The target was a Peptidase M12A domain-containing protein from Caenorhabditis japonica, possibly just one domain of it: MLPTDRSFEETMGSLIPSFYDFDQINQYYQCYDACQRAYPVAVCANGGVPNPNNCQVCNCPMGYGGDLCDQRPNDCGITLLTSNEWKKQRLTVKFNKKDAEYFTFCTSWIMGPANRSLQVTYEITSESVGQEICSYGCYLGGIEVKYMKDPRMTNDGDCCMNTPLNVTTTVNPLPVILYTDGTTLNYEISYRYI

The starting binder was a nanobody, numbered here sequentially along its chain: QVQLVETGGGLVQAGGSLRLSCAASGSTSSIYAMGWFRQAPGKEREFVATIRWSSGNTYYADSVKGRFTISRDNGKNMVYLQMHSLKPEDTAIYYCAAQRTFGTPFPEDYDYWGQGTQVTVSS

Co-folded model of the target and the binder:
Amino acid sequence: MLPTDRSFEETMGSLIPSFYDFDQINQYYQCYDACQRAYPVAVCANGGVPNPNNCQVCNCPMGYGGDLCDQRPNDCGITLLTSNEWKKQRLTVKFNKKDAEYFTFCTSWIMGPANRSLQVTYEITSESVGQEICSYGCYLGGIEVKYMKDPRMTNDGDCCMNTPLNVTTTVNPLPVILYTDGTTLNYEISYRYI
Amino acid sequence: QVQLVETGGGLVQAGGSLRLSCAASGSTSSIYAMGWFRQAPGKEREFVATIRWSSGNTYYADSVKGRFTISRDNGKNMVYLQMHSLKPEDTAIYYCAAQRTFGTPFPEDYDYWGQGTQVTVSS
């Protein structure tokens, strides 16, 4: 059976929305309203919102962490600094039952200079069991690059060895999330700024 | 508009410690982040550490993580770099820098620079 997932299709009706809707937008604004009277109120980064039960701490979109959503989540990911030349990095996610009910996550950040775009391409390597995890919705694991400007939106995962994707984005820092429910996954990431 | 003055450089033996200070003066109300960079002879200026003004969040170069600590005075306008377990490869001119926008490890994002202070680590 599929684990609880980030639905990327609207057919499921999951409590984990694959798109924003009016209820999600309303809850976002309600959190800000609840904290308008608080003193002091957190200034959240990266699309975070003040926690209405503690207005000095933020609730963060996936891919962001820290009390103000301005830190990389405390997991197995790493921070990758770009240059104007392509750099390569191997990223690995290894399932750890102790850390997760269904998925282990490694959240990496690609960072570049302000006002520069970031370019990222990746491919699953042969050391991964790429064809065994290639599936609709990537329910066994995959990679998600959060290149959309609204960090509260989720992207589809990528778990197939078809074609290296080439992403250009103004999102900076750019989260790159590897996830798995049991299989060790390896990706080779190429990145730079332009 | 903003002046940055580094102090605390000098000669130290390998394994030793040193504390650099950076005082900011002038139009400091717009500073978002401050950091340290260094430049060894014949090399390009490289990132060492940065600290965000409002959050206190820090980033470190991998080569100094665990050995160096960046901090700021709660009274503001002062940033420190505490260096421990110094190695000869840490020998460089250390520059304090300030940014009016996003605190990053990229020198081109920093608007203001100090004159630098020499740190020499002898073997």

Every structure and every effect on binding described here came from computation, not experiment.

The first design combined Arg52Tyr, Pro105Leu and Phe106Val, and the predicted consequence for complex formation was a large loss. In the starting binder, which served as the template, Arg52 in CDR2 formed a salt bridge with the target's Asp70. In CDR3, Pro105 lay against target Leu81, and Phe106 against Leu81, Met111, Gly112 and Pro113. The variant could not be placed reliably on the target. It had given up both a charge pair and an aromatic ring, so the blame could not be assigned.

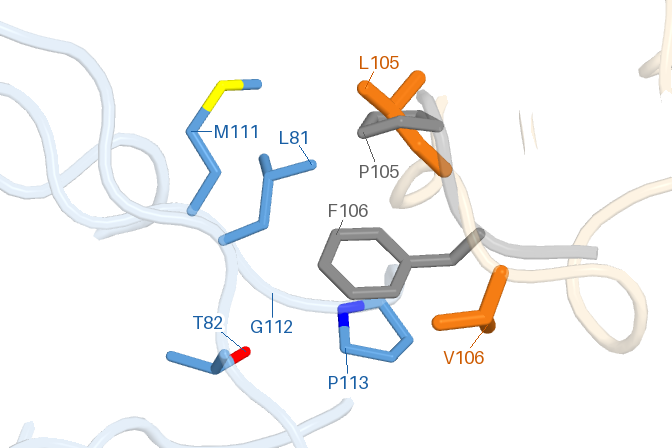
Phe106Val and Pro105Leu, overlaid on the template's pose near Leu81, Met111 and Pro113, with old side chains in gray, new ones in orange and target residues in blue. In every panel, a dashed line is a polar contact in that particular model; some don't hold up in repeat predictions, and the text doesn't count them.

As far as predicted binding went, Phe106Thr with Asp109Asn was highly detrimental. The binder's Asp109, in CDR3, had rested on target Pro113 and Ala114 and hydrogen-bonded to the Ala114 backbone. Asparagine kept its size but dropped its charge, while threonine offered a small, polar substitute for the Phe106 ring. No dependable binding mode emerged.

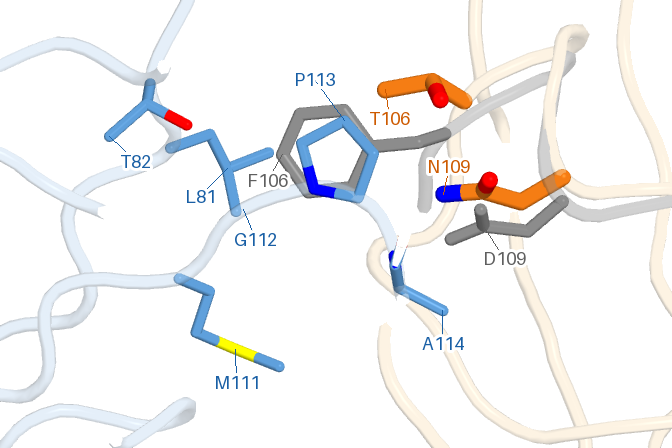
Phe106Thr and Asp109Asn, overlaid on the template's pose near target Leu81, Met111, Pro113 and Ala114.

With Phe106Gly alone, the modelled affinity fell sharply. The binder's position became uncertain, and this time a single substitution was responsible. Glycine left nothing to cover the nonpolar patch running from target Leu81 to Pro113 and probably loosened the loop too, suggesting that the ring was an anchor.

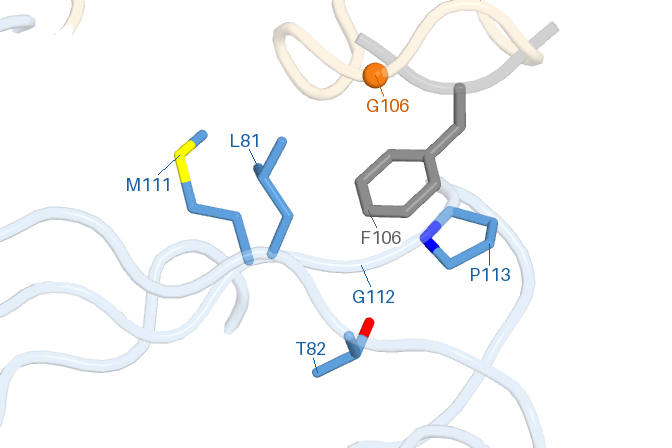
Phe106Gly beside target Leu81, Met111, Gly112 and Pro113.

Asn57Arg, Phe106Tyr and Asp109Glu together brought a large predicted loss in binding. Asn57, in CDR2, had hydrogen-bonded to target Asp70 and Gln71. All three new side chains were longer than the old ones and may have crowded the interface, but without a trustworthy pose that remained a guess.

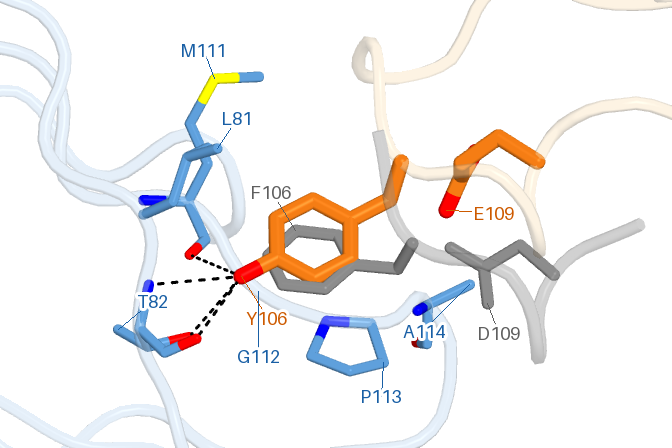
Phe106Tyr and Asp109Glu near target Leu81, Met111, Pro113 and Ala114.

For binding the target, the combination of Arg52Ile, Asn57Leu and Glu108Asp was predicted to be detrimental. Hydrocarbon side chains could not reproduce the polar bonds from CDR2 to target Asp70 and Gln71. Aspartate also shortened the reach of CDR3's Glu108, which had lain against target Pro113 and formed a salt bridge with Arg116. The resulting complex was poorly defined.

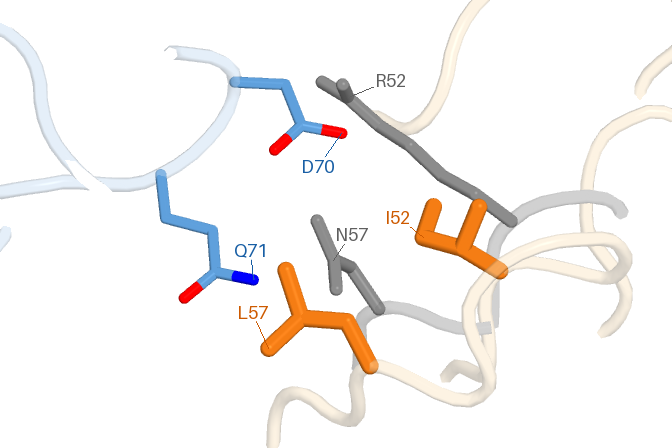
Asn57Leu and Arg52Ile beside target Asp70 and Gln71.

With Pro105Leu and Glu108Met, the computed affinity fell, and no clear docking arrangement was found. Leucine removed the backbone restraint that proline supplied next to target Leu81, and methionine could not pair with the charge of target Arg116. Either change might have unsettled CDR3, even with Phe106 intact.

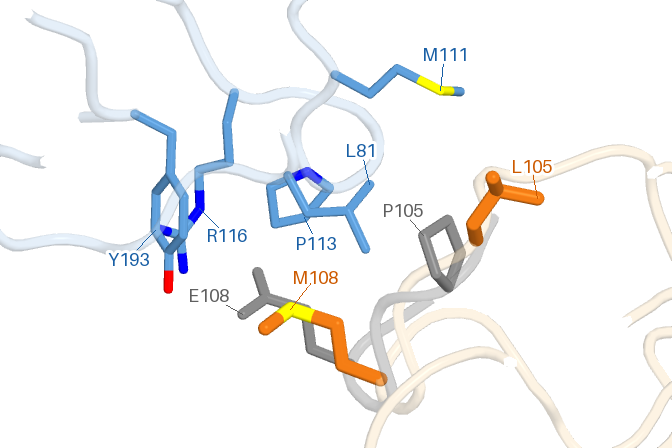
Glu108Met and Pro105Leu near target Leu81, Met111, Pro113 and Arg116.

Pairing Phe102Ile with Phe106Tyr meant a predicted loss for complex formation. The binder's Phe102, also in CDR3, had only grazed target Pro173, whereas the new hydroxyl at position 106 had to be accommodated at a mostly nonpolar patch. The variant's placement was too uncertain to show which mattered.

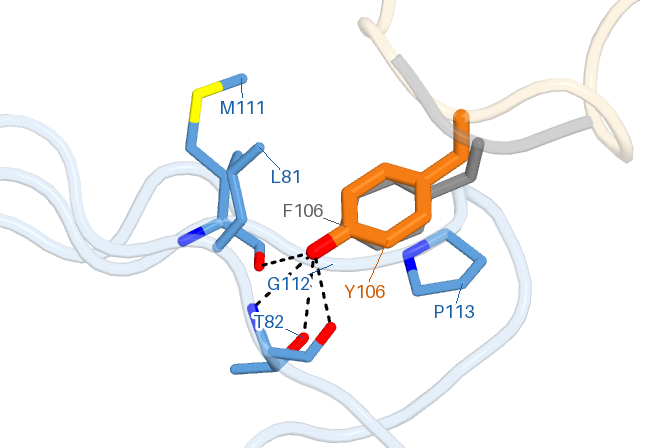
Phe106Tyr beside target Leu81, Thr82, Met111 and Pro113.

In terms of predicted binding, Thr104Gly was beneficial. Thr104, in CDR3, had made no lasting contact, and glycine merely brushed target Met111. The more telling change was nearby, where the binder's Phe102 now packed against target Trp109. Glycine allows backbone angles that threonine disfavors, so it probably let the loop settle its ring more fully. This design became the template.

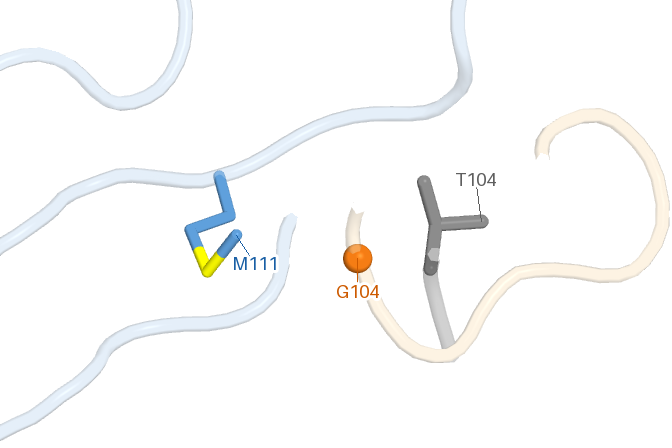
Thr104Gly beside target Met111.

With Ser54Ala, Tyr59Arg and Phe106Leu, the expected affinity dropped steeply. Ser54 and Tyr59, both in CDR2, had only skimmed target Leu68 and Leu81, respectively, so Phe106 was the main contact replaced. The binder no longer had a well-defined position. Leucine's hydrophobicity may have been a poor substitute for a flat ring, though it was not tested alone.

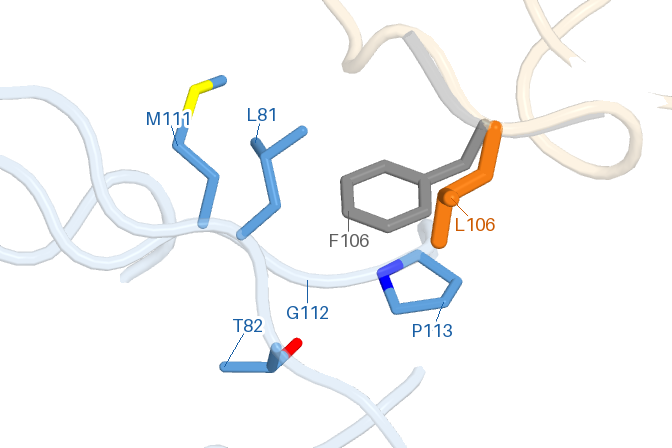
Phe106Leu, overlaid on the template's pose near target Leu81, Met111 and Pro113.

The predicted result of Asn57Glu, Phe102Leu and Gly103Arg was a large loss in binding. In the current template, Phe102 spanned target Ala45, Asp70, Trp109 and Pro173, but leucine held on to Asp70 alone. Arg103 reached target Ala114, where glycine had been in slight contact with Met111, and the binder's Tyr59 settled against target Thr79. Position 57 stayed marginal, near target Gln71. The lost aromatic packing seemed the likeliest cause, although replacing a loop glycine could also have hurt.

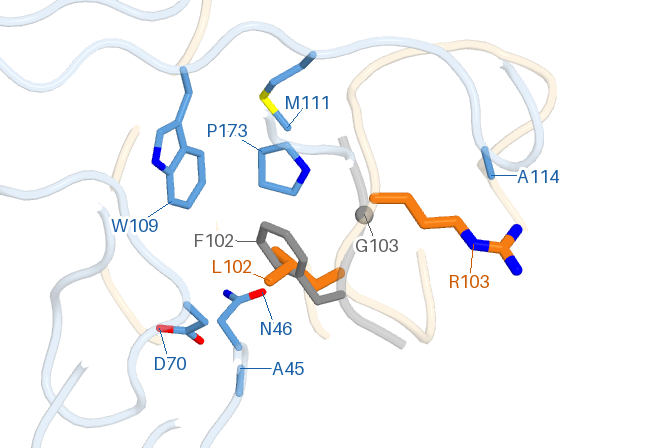
Phe102Leu and Gly103Arg among target Ala45, Asp70, Trp109, Ala114 and Pro173.

Where modelled binding was concerned, Arg52Phe was strongly detrimental. The salt bridge to target Asp70 vanished, and phenylalanine found no steady partner. Binder Tyr32 also lost its packing on Asp70, and Phe102 came away from target Trp109 and Pro173. A regained salt bridge between binder Glu108 and target Arg116 did not compensate. In this template, Arg52 apparently helped keep the aromatic residues seated.

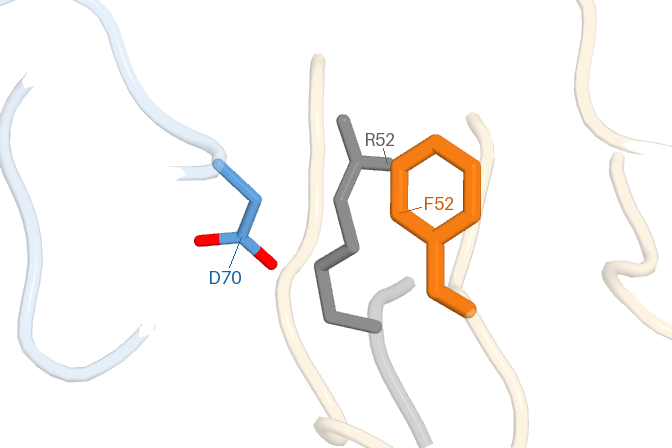
Arg52Phe beside target Asp70.

With Tyr32Leu, the predicted affinity declined. Tyr32, in CDR1, had both packed on target Asp70 and hydrogen-bonded to it, and leucine did neither. The binder shifted, pulling Phe102 off target Asp70 and Trp109, although binder Asn57 picked up a hydrogen bond to Asp70 and Glu108 paired with target Arg116. Position 32 seemed to need a larger, aromatic side chain.

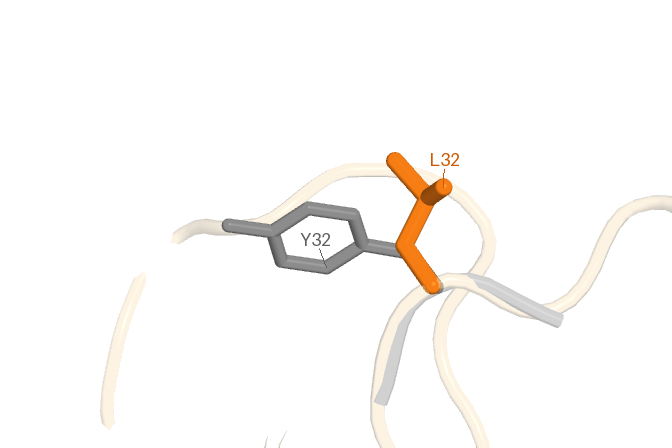
Tyr32Leu, with the old binder overlaid on the new pose and no target residue close enough to draw.

Tyr32Trp together with Arg52Tyr gave a predicted gain in complex formation. Tryptophan gave up the hydrogen bond to target Asp70 but spread across Val43, Cys44, Ala45, Leu68 and Asp70, a largely nonpolar surface suited to its broad ring system. Tyr52 made no persistent contact, while Ser55 in CDR2 came to rest on target Gln71. The wider packing plausibly made up for the missing salt bridge, though neither substitution was tried alone. Both were carried into the new template.

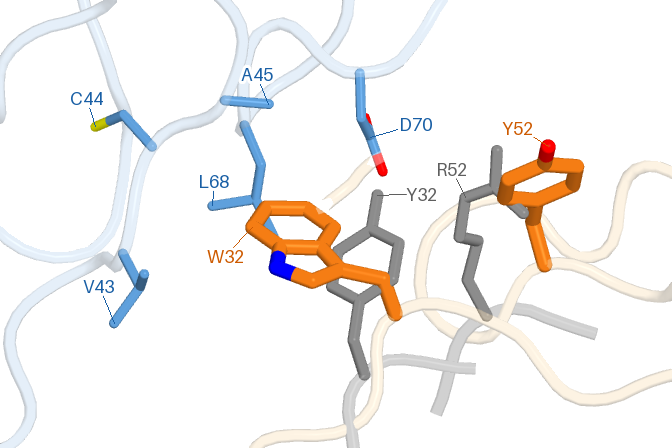
Tyr32Trp and Arg52Tyr near target Val43, Cys44, Ala45, Leu68 and Asp70.

As for binding the target, Tyr59His, Phe102Asn and Gly103Arg were predicted to be very detrimental. Histidine lost the hold Tyr59 had on target Thr79, and small, polar asparagine kept none of Phe102's contacts with Ala45, Asn46, Asp70, Trp109 and Pro173. Arg103 again reached target Ala114 and Glu108 paired with target Arg116, but the binder moved and its Trp32 left Val43, Cys44 and Ala45. This suggested that the aromatic contacts supported one another.

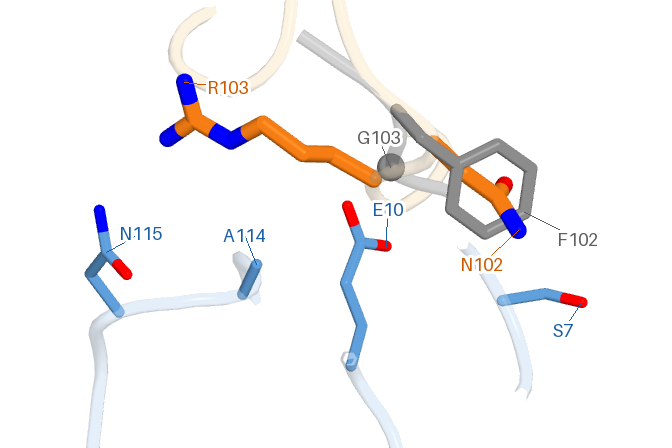
Phe102Asn and Gly103Arg, with the old binder overlaid on the new pose near target Ser7, Glu10, Ala114 and Asn115.

With Ser55Gly, Asn57Glu and Tyr110Phe, the computed affinity rose. Glycine reduced position 55 to a light touch on target Gln71, position 57 traded a faint contact with Gln71 for one with target Thr79, and position 110 in CDR3 had no stable contact before or after. These contacts did not explain the gain. The binder's Tyr59 did acquire a hydrogen bond to Thr79, perhaps through a small adjustment of CDR2. All three substitutions entered the template.

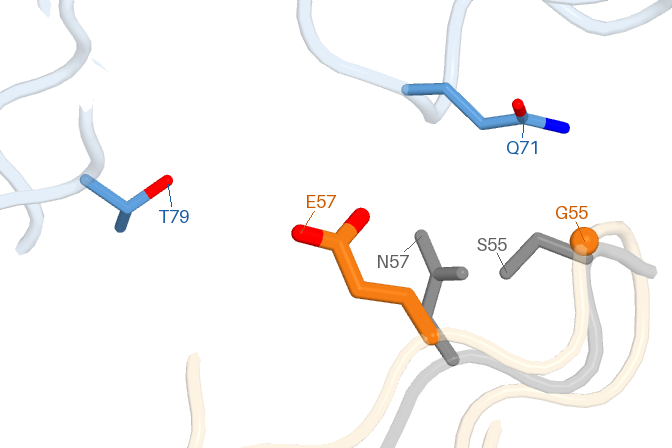
Ser55Gly and Asn57Glu near target Gln71 and Thr79.

Phe102Ile and Phe106Tyr were then tried on this template, and the predicted loss in binding was large. No reliable pose was obtained. The setback exceeded that from the same pair earlier, plausibly because Phe102 had since grown from a peripheral contact into a central one, covering target Ala45, Asn46, Asp70, Trp109 and Pro173.

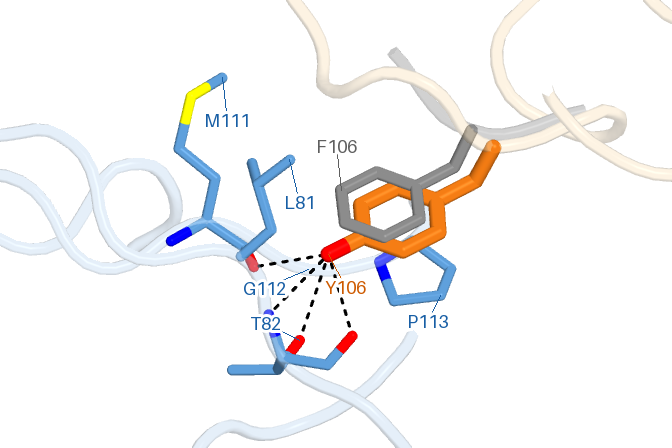
Phe106Tyr near target Leu81, Thr82, Met111 and Pro113.

For expected binding, Gly55Thr with Phe106Lys was severely detrimental. Threonine added a branched side chain where glycine had just reached target Gln71, and lysine brought a flexible, charged chain to the patch around target Leu81 and Met111. The binder could not be positioned with any certainty. Given the result for Phe106Gly, losing the ring was probably enough.

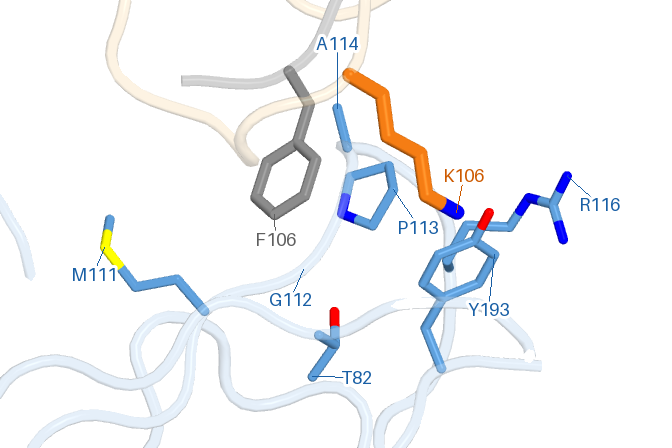
Phe106Lys, overlaid on the template's pose near target Thr82, Met111, Pro113 and Arg116.

With Tyr59Arg and Phe106Tyr, the predicted affinity fell a long way. Arginine lost Tyr59's packing and hydrogen bond with target Thr79, and only loosely contacted Thr79, Trp109 and Met111. Tyr106 stayed on target Met111, Gly112 and Pro113 and hydrogen-bonded to Thr82 and the Met111 backbone, but left Leu81. A hydrogen bond to target Asp70 passed from binder Ser54 to Trp32. New hydrogen bonds need not be a net gain, since polar groups must shed water to form them, and here they apparently failed to repay the lost contacts.

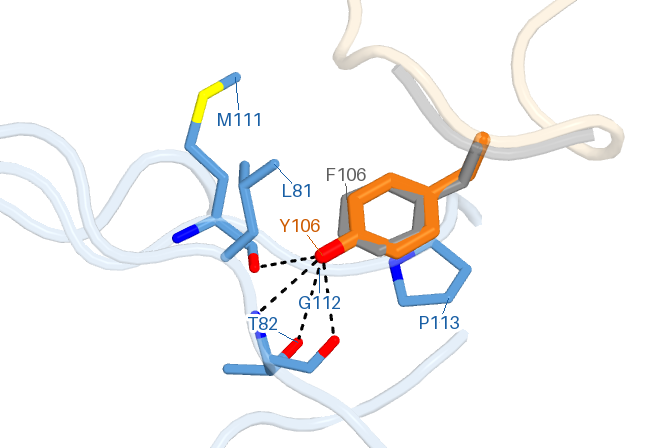
Phe106Tyr among target Leu81, Thr82, Met111, Gly112 and Pro113.

The best design overall therefore carried Tyr32Trp, Arg52Tyr, Ser55Gly, Asn57Glu, Thr104Gly and Tyr110Phe. It was predicted to bind far better than the starting nanobody, with a confidently modelled interface.

Its sequence was: QVQLVETGGGLVQAGGSLRLSCAASGSTSSIWAMGWFRQAPGKEREFVATIYWSGGETYYADSVKGRFTISRDNGKNMVYLQMHSLKPEDTAIYYCAAQRTFGGPFPEDFDYWGQGTQVTVSS

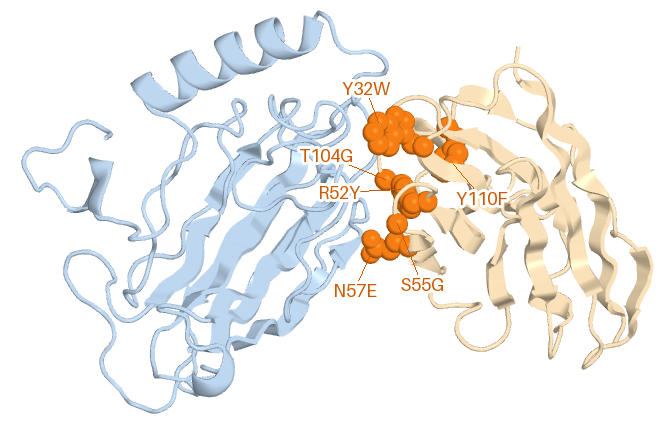
The whole final complex, with the target in pale blue, the binder in pale orange and the side chains that differ from the start as orange spheres.

For this target, the predictions favored an interface carried by aromatic side chains: binder Trp32 on target Val43, Ala45, Leu68 and Asp70; Phe102 across Ala45, Asn46, Asp70, Trp109 and Pro173; and Phe106 on Leu81, Met111, Gly112 and Pro113. Glycine at binder position 104 appeared to help Phe102 settle. Around these, binder Ser54 hydrogen-bonded to target Asp70, Tyr59 both packed on and hydrogen-bonded to Thr79, Pro105 covered Leu81 and Met111, Glu108 lay on Pro113, and Asp109 bonded to the Ala114 backbone. These supporting residues were changed only in combinations, so the case for each was weaker.

The predictions argued against leucine at binder position 32 and against replacing Phe102 or Phe106. Every design that altered either ring fared worse, even with tyrosine at 106, although only Phe106Gly was tested alone. Arg52 could be given up alongside Tyr32Trp, but swapping it for phenylalanine on its own was costly. Above all, the predictions disfavored designs that lost aromatic packing, even when they gained a salt bridge or hydrogen bond elsewhere.